# Shaping an antibody against a ribosomal L25p family protein

An asparagine sits in a surface loop of the target, just after a proline, where both chains of the starting antibody Fv reach it. The target is a ribosomal L25p family protein from Actinomycetaceae, possibly a single domain of it. All structures and binding effects here are model predictions, and experiments might show something different.

Target sequence: MADVIRLEATVRTDFGKGFARRSRMAGKVPAVVYGPNLAPVHVELPGHEVFMIVKNNRQATLSIAFDGKEQLAVIKDVQRHPVRRDILHVDLVAVEG

Starting antibody: VH: EVQLVESGGGLVKPGGSLRLSCAASGFTLSSFAMNWVRQAPGKGLEWVGRINPKGLIAPTDYAAPVKGRFTISRDDSKNTLYLQMNSLKSEDTAVYYCTTVYKDLLTDKYRDYWGQGTLVTVSS VL: QSVLTQPPSVSGAPGQRVTISCTGSSSNIGRGFNVYWYQQLPGTAPKLIIYGKNNRPSGVPDRFSASKSGPSASLAITGLQAEDEADYYCQSAEIGDSLVLVFGTGTKVTVL

Modelled complex:
């Protein structure tokens, strides 16, 4: 049975390249949770935990916790810097189960 | 009042092209993921593809049988969704629906909007 | 593309209970994706009758209910009425290179 990994998230209220860069410099990774039946939710995730998940358990089901709610999601795509290879953004697709 | 109205269906020969339109009223179409779903006469529902809301980077997704032949697009100024169908085959004969089913995390409400459908017949 | 398997038809007398199975795989329902249920009356567009875990949109009677377990789901209709005669479809999702929706094969409910 696949593990469920819980991530504390903060809903992003500021967008744009400057804000995303500042978030990453603070040790966060911008992400979006979306789905065919879900309006997108933009969040910041803890960067080290995201790195370890992508490295070791990319297929895991994640529980994204924000604003007193939890949303199950899986990793769809990971955007990386082409030279430095650090994670710039993560696309998450919602599941509920 | 929310409405989705499909148009542009008709008879077309194999190998031909057709563009379907889905005019939306009562809501901003670009705020939601929009789907095309088709139903061959006497058959079940088949998902065709989905375009994501404006501002979401994720790609438009298509069902395998139509990938490379069909393209979904949107004109935000006209609040209209399109399905461009190229290289049509007889198995593309169906009623085509535009639809959105949407969950709101704050209210737990779902919305379920479907058009009336437009018939595409691919026949020699 | 995957498809969810449903029986072609089920039938029952008025007042009876019928169930409709929806069998998927570990890549869709078994991955944890929700199962949505649609009713399609003759000559009309489909209508959502079950969403989320087991929620009914406004106007859908409580005699409709659903459950899922592992890669499978089920819709139950209790107190069967003539107006329930329709085609019913389950729907879930799969993720791989693309995020795709998968529909069930459809079940015609006949009220005897």
């Amino acid at each position: 049975m696949a593990d469920v990994i819980r991530l504390e998230a903060t809903v992003r209220t500021d967008f744009g390249k400057g804000f995303a860069r500042r978030s990453r410099m603070a040790g966060k990774v911008p992400a979006v949770v979306y789905g065919p039946n879900l309006a997108p939710v933009h969040v910041e995730l803890p960067g080290h935990e995201v790195f370890m998940i992508v490295k070791n358990n990319r297929q895991a089901t994640l529980s994204i916790a924000f604003d007193g709610k939890e949303q199950l999601a899986v990793i769809k795509d990971v955007q990386r810097h082409p030279v430095r290879r650090d994670i710039l953004h993560v696309d998450l697709v919602a599941v509920e189960g | 009042e929310v409405q989705l109205v499909e148009s542009g269906g008709g008879l077309v020969k194999p190998g031909g092209s057709l563009r379907l339109s889905c005019a939306a009223s009562g809501f901003t179409l670009s705020s939601f993921a929009m789907n095309w779903v088709r139903q061959a006469p006497g058959k079940g529902l088949e998902w065709v593809g989905r375009i994501n809301p404006k501002g979401l980077i994720a790609p438009t997704d298509y069902a395998a049988p139509v990938k490379g032949r069909f393209t979904i697009s949107r004109d935000d100024s006209k609040n209209t969704l399109y399905l461009q169908m190229n290289s049509l085959k007889s198995e593309d004969t169906a009623v085509y629906y535009c639809t959105t089913v949407y969950k709101d995390l704050l209210t737990d409400k779902y919305r379920d909007y479907w058009g009336q459908g437009t018939l595409v017949t691919v026949s020699s | 593309q995957s498809v969810l398997t449903q029986p072609p038809s089920v039938s029952g007398a008025p007042g009876q209970r019928v169930t409709i199975s929806c069998t998927g795989s570990s890549s869709n329902i078994g991955r944890g994706f929700n199962v949505y249920w649609y009713q399609q009356l003759p000559g009309t567009a489909p209508k959502l009758i079950i969403y989320g875990k087991n929620n009914r949109p406004s106007g859908v009677p409580d005699r409709f209910s659903a459950s899922k377990s592992g890669p499978s789901a089920s819709l139950a209709i209790t107190g069967l009425q003539a107006e329930d005669e329709a085609d019913y479809y389950c729907q879930s999702a799969e993720i791989g290179d693309s995020l795709v929706l998968v529909f069930g094969t459809g079940t015609k409910v006949t009220v005897l």

Numbering is sequential along each chain, with no antibody numbering scheme. Antibody residues are labelled heavy or light, and unlabelled residues, such as that asparagine, Asn37, belong to the target. Each variant is built on the best design so far, called the parent, and compared with it.

## 1. Heavy A58I and K103Y, light R31L and F33G

Heavy Ala58 rests on Tyr34, and heavy Lys103 forms a backbone-to-backbone hydrogen bond with Asn37. Light Arg31 lies against Val74, and light Phe33 against Val95.

Predicted binding is essentially unchanged, so the parent stays. Heavy Ile58 adds contact with Asp91, and heavy Tyr103 a backbone bond to Ala39. Light Leu31 only grazes Val95, which light Gly33 meets through a backbone bond. The gains may offset the lost light-chain packing.

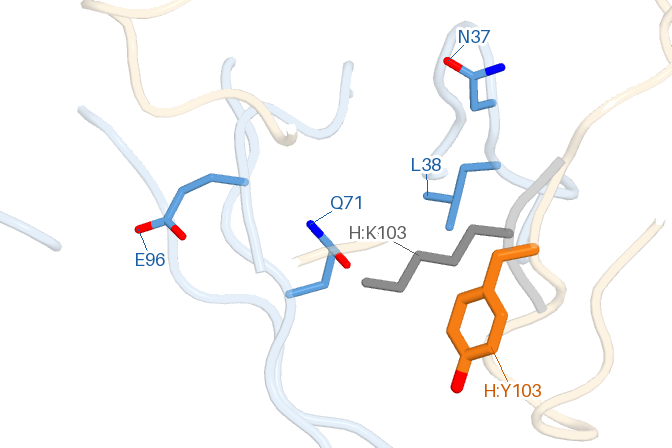
Heavy K103Y near Asn37 and Leu38, with the old side chain gray, the new one orange and target residues blue. These views use one predicted model apiece and draw its polar contacts as dashes; the discussion ignores those that don't recur across predictions.

## 2. Light G52K and S98W

Light Gly52 has no lasting contact with the target, while light Ser98 brushes Lys76.

Computed binding goes down sharply, and both replacements are dropped. The complex cannot be modelled reliably, so contacts offer no explanation.

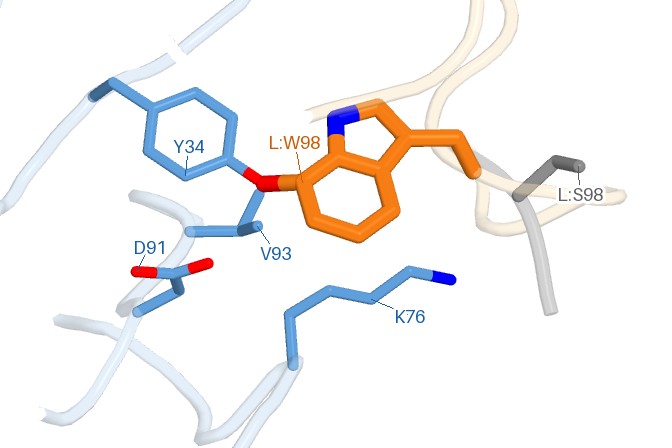
Light S98W with target Tyr34, Lys76, Asp91 and Val93.

## 3. Heavy L105V, light G32N, N34Y and G96D

Heavy Leu105 sits against Leu38. Light Gly32 pairs with the backbone of Glu96, light Asn34 leans on that same residue, and light Gly96 skims Lys76.

The variant scores about level with the parent and is set aside. Heavy Val105 meets Phe66 instead, light Asn32 keeps the backbone bond, and light Asp96 makes no stable contact. Light Tyr34 hydrogen-bonds to Gln71 and covers Ala94 through Glu96, yet this broader contact brings no net gain in this combination.

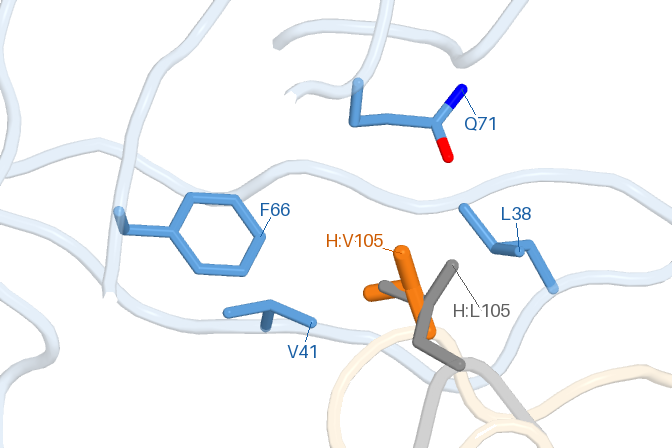
Heavy L105V with target Leu38, Val41, Phe66 and Gln71.

## 4. Heavy Y102S and K103L

In CDR-H3, the third heavy-chain binding loop, heavy Tyr102 contacts Ala39 and heavy Lys103 bonds to the backbone of Asn37.

Predicted binding is improved, making this the new parent. Heavy Ser102 and Leu103 both touch Leu38, and the latter pairs its backbone with Asn37 and Ala39. The backbones of heavy Leu105 and Leu106 bond to Lys69, while light Lys53 reaches Glu96. A smaller residue followed by a hydrophobic one plausibly seats the loop better around Leu38, though neither replacement is tested alone.

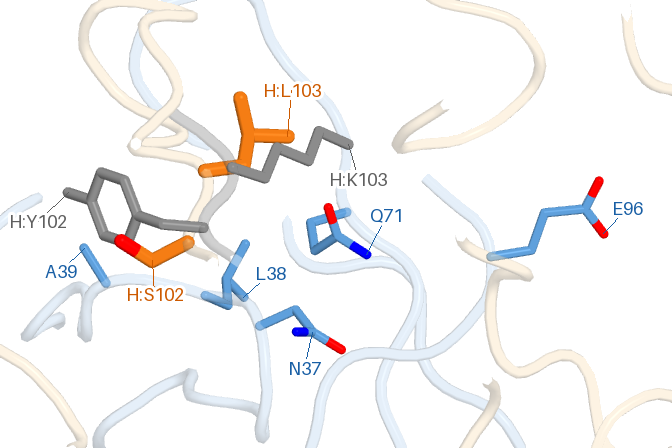
Heavy K103L and Y102S with target Asn37, Leu38 and Ala39.

## 5. Heavy A58K, light D97S

Heavy Ala58 touches Tyr34, and the backbone of light Asp97 hydrogen-bonds to Lys76.

Computed binding goes up, and both replacements carry forward. Light Ser97 preserves the bond. Heavy Lys58 lands near Lys76, and neighbouring positive charges would normally repel, so the direct contacts do not explain the gain. It may come from adjustments nearby: heavy Leu56 now reaches Asp91, heavy Ile57 meets Asp77, and heavy Phe32 touches Ala39, although heavy Leu106 loses its bond to Lys69.

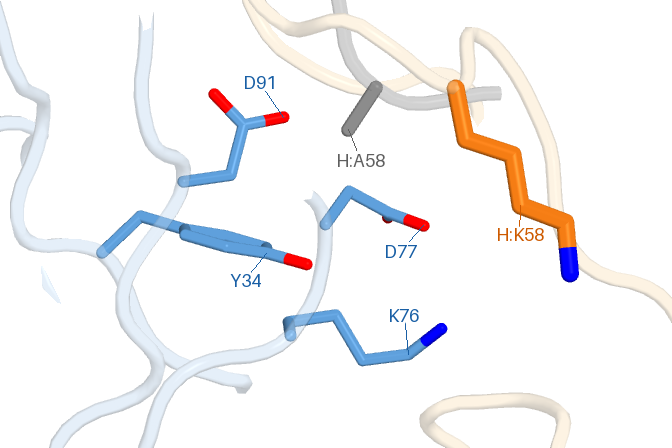
Heavy A58K with target Tyr34, Lys76, Asp77 and Asp91.

## 6. Heavy L56Y, light G32T

Heavy Leu56 nestles among Val32, Tyr34 and Asp91. Light Gly32 makes its backbone bond with Glu96.

The predicted effect is negative, and the parent is retained. Heavy Tyr56 trades Asp91 for Pro40, light Thr32 bonds to the Val95 backbone instead of Glu96, and light Phe33 loses Val93. The ring may fit less well than leucine, or the branched threonine may disturb the backbone pairing.

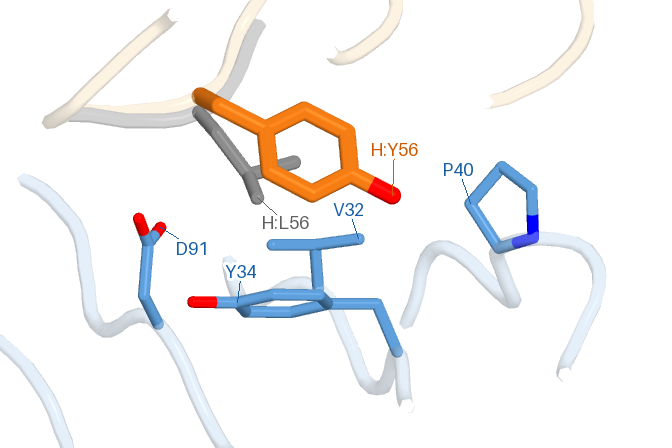
Heavy L56Y with target Val32, Tyr34, Pro40 and Asp91.

## 7. Heavy G55H, light F33R, Q91H and A93L

Heavy Gly55 grazes His89 and Asp91. Light Phe33 covers Pro36, Val93 and Val95, light Gln91 hydrogen-bonds to Asn37, and light Ala93 touches Pro36.

This variant scores below the parent and is discarded. Light His91 and Leu93 keep those partners, and heavy His55 finds His42, but light Arg33 retains only a slight touch on Val95. Several CDR-H3 contacts also disappear. Putting a charge over a hydrophobic patch is one plausible cost, although the four replacements cannot be separated.

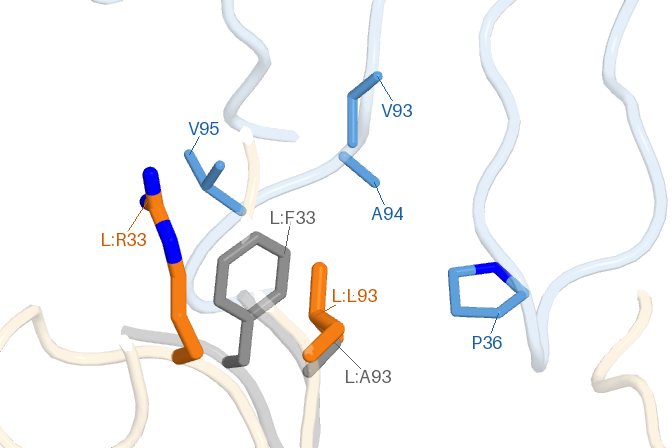
Light F33R and A93L with target Pro36, Val93, Ala94 and Val95.

## 8. Heavy K58I and S102Y

Heavy Lys58 lies near Lys76, and heavy Ser102 rests on Leu38.

Predicted binding is greatly reduced, so the parent stands. Heavy Ile58 contacts Tyr34 and Asp91, just as heavy Leu56 loses both, and heavy Tyr102 spans Leu38 and Ala39. The isoleucine may displace its neighbour. However, both new residues were present in variant 1 without net harm, so the drop may also reflect undoing part of the gains of variants 4 and 5.

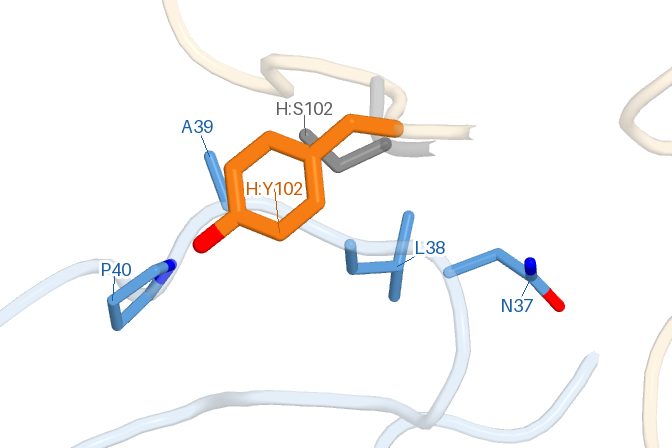
Heavy S102Y with target Asn37, Leu38, Ala39 and Pro40.

## 9. Heavy L105G, light R31K

Heavy Leu105 now lies among Leu38, Val41, Phe66 and Gln71, with its backbone bonded to Lys69. Light Arg31 makes only glancing contacts, including Val74 and Val95.

The pair is predicted to diminish binding and is not kept. Heavy Gly105 holds the backbone bond but loses all the packing, while light Lys31 remains peripheral. Vacating this largely hydrophobic patch is the likelier cause, since valine, tolerated in variant 3, still offered it a nonpolar side chain.

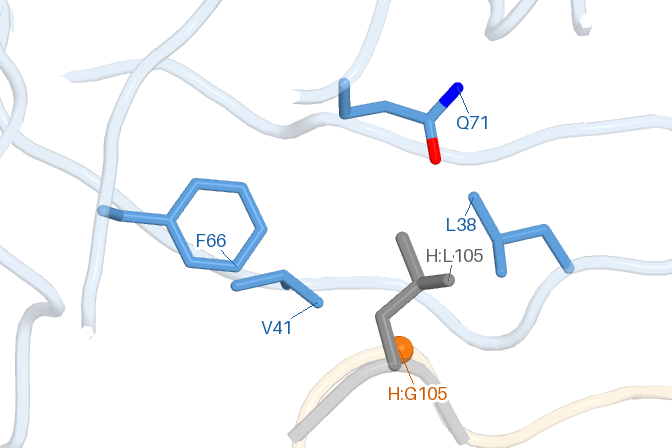
Heavy L105G with target Leu38, Val41, Phe66 and Gln71.

## 10. Heavy P53T and R111F, light S98D and L101I

Heavy Pro53 contacts Pro40, and heavy Arg111 has no persistent target partner. Light Ser98 brushes Lys76, and light Leu101 rests on Pro36.

The variant scores above the parent and replaces it. Light Ile101 stays on Pro36, heavy Thr53 only skims Pro40 and His42, and heavy Phe111 remains unengaged. Heavy Gly55 gains a backbone bond to His89, and heavy Leu56 picks up Pro40, while some heavy-chain contacts with Leu38 and Ala39 go. Light Asp98 hardly touches Lys76 but may attract it electrostatically. No single contact clearly accounts for the improvement.

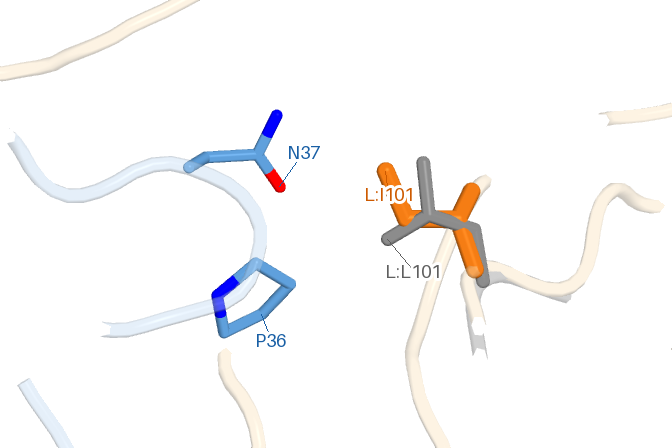
Light L101I with target Pro36 and Asn37.

## 11. Heavy R50P, light G96P

Heavy Arg50 makes faint contact with Pro36, as light Gly96 does with Lys76.

Computed binding goes down steeply, and the parent stays. The antibody shifts on the target. The light Pro96 backbone bonds to Lys76, and light Asp98 forms a salt bridge with it, but heavy Leu56 leaves Val32 and Tyr34, and heavy Gly55 releases His89. Proline restricts the backbone and removes its hydrogen-bond donor, so either replacement could distort a loop.

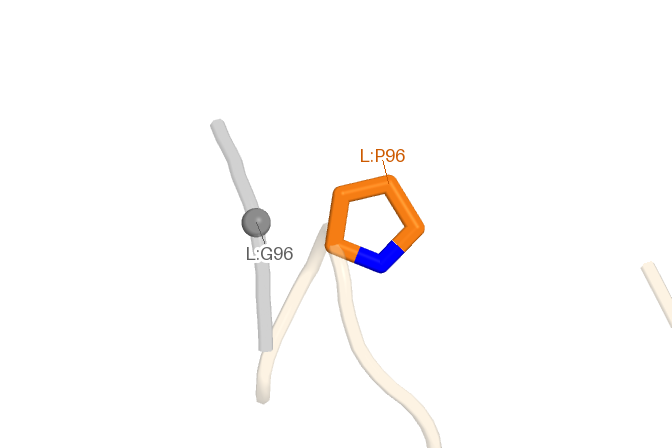
Light G96P, with no target residue near enough to be drawn.

## 12. Heavy L56W, light S97V

Heavy Leu56 contacts Val32, Tyr34, Pro40 and Asp91, while the light Ser97 backbone bonds to Lys76.

The predicted effect is strongly negative, and neither replacement is kept. Heavy Trp56 loses Pro40, light Val97 loses the Lys76 bond, and light Phe33 comes off Pro36. Together with variant 6, this suggests that aromatic bulk fits poorly at heavy position 56, though both variants also alter the light chain.

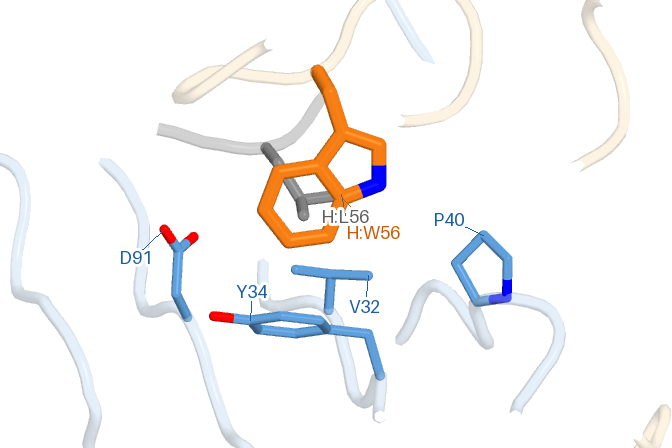
Heavy L56W with target Val32, Tyr34, Pro40 and Asp91.

## 13. Heavy I57N, light G96D

Heavy Ile57 lies across Asp77, Val78, Gln79 and Asp91, and its backbone bonds to Asp91. Light Gly96 skims Lys76.

Predicted binding is reduced, leaving the parent in place. Heavy Asn57 keeps only Gln79, and heavy Leu56 loses Asp91. Light Asp96 remains marginal and was tolerated in variant 3, which points to the heavy replacement. Isoleucine probably fits the nonpolar parts of these strands better than asparagine does.

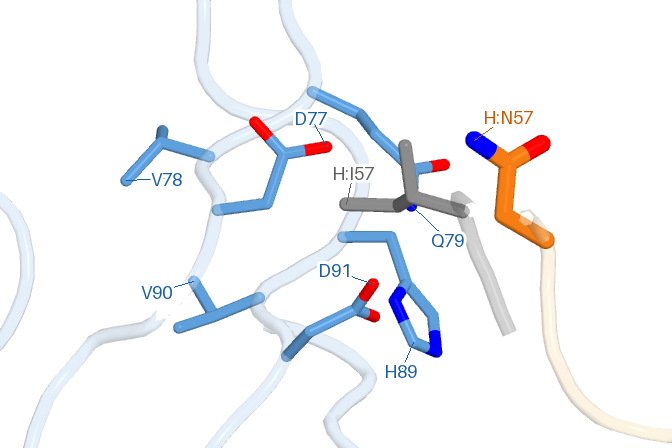
Heavy I57N with target Asp77, Val78, Gln79 and Asp91.

## 14. Heavy G55L and D104N

The heavy Gly55 backbone bonds to His89, and heavy Asp104 just reaches Ala39.

Computed binding holds about steady, and the parent is kept. Heavy Leu55 lies against Phe15 and His42, perhaps compensating for the lost bond, while heavy Asn104 remains at the margin.

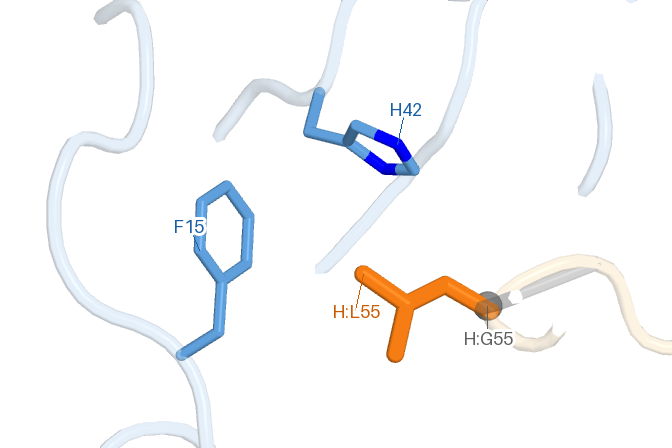
Heavy G55L with target Phe15 and His42.

## 15. Light Y36T and G96S

Light Tyr36 leans on Asn37, and light Gly96 grazes Lys76.

The predicted effect is roughly neutral, so neither replacement carries forward. Light Thr36 hydrogen-bonds to Asn37, light Ser96 still only grazes Lys76, and heavy Ser102 regains Leu38. A small polar contact seems able to stand in for the ring.

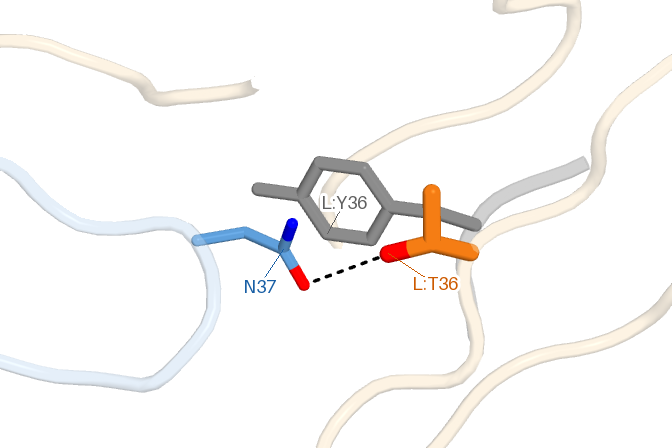
Light Y36T with target Asn37.

## The resulting design

Variant 10 is the best overall, with predicted binding far above the start. It carries heavy P53T, A58K, Y102S, K103L and R111F, with light D97S, S98D and L101I, and its interface is modelled with confidence.

Final antibody: VH: EVQLVESGGGLVKPGGSLRLSCAASGFTLSSFAMNWVRQAPGKGLEWVGRINTKGLIKPTDYAAPVKGRFTISRDDSKNTLYLQMNSLKSEDTAVYYCTTVSLDLLTDKYFDYWGQGTLVTVSS VL: QSVLTQPPSVSGAPGQRVTISCTGSSSNIGRGFNVYWYQQLPGTAPKLIIYGKNNRPSGVPDRFSASKSGPSASLAITGLQAEDEADYYCQSAEIGSDLVIVFGTGTKVTVL

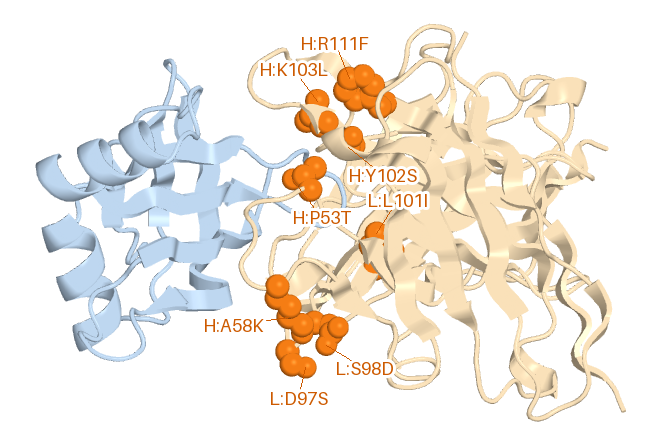
The whole final complex, with the target pale blue, the antibody pale orange and side chains that differ from the start as orange spheres.

## What this target wants

The predictions favor enclosing the Pro36 to Ala39 loop with both chains. Heavy Val101 and Leu103 offer backbone hydrogen bonds, light Gln91 bonds to Asn37, and nonpolar light Phe33, Ala93, Leu99 and Ile101 surround Pro36. Serine at heavy 102 and leucine at heavy 103 are favored as a pair.

They also favor aliphatic side chains on the flanking surfaces: heavy Leu56 on Val32 and Tyr34, heavy Ile57 along Asp77 to Gln79, and heavy Leu105 and Leu106 against Val41 and Phe66. Polar contacts complete the interface, with backbone bonds from light Gly32 to Glu96 and light Ser97 to Lys76, and salt bridges from heavy Asp108 to Lys69 and light Lys53 to Glu96. Heavy Lys58 is favored together with light Ser97, despite the nearby positive charge.

The predictions argue against aromatic rings at heavy 56, asparagine at heavy 57, glycine at heavy 105 and arginine at light 33. They strongly disfavor heavy Ile58 with heavy Tyr102, heavy Pro50 with light Pro96, and light Lys52 with light Trp98. Every variant combines replacements, so each preference at a single position remains an inference.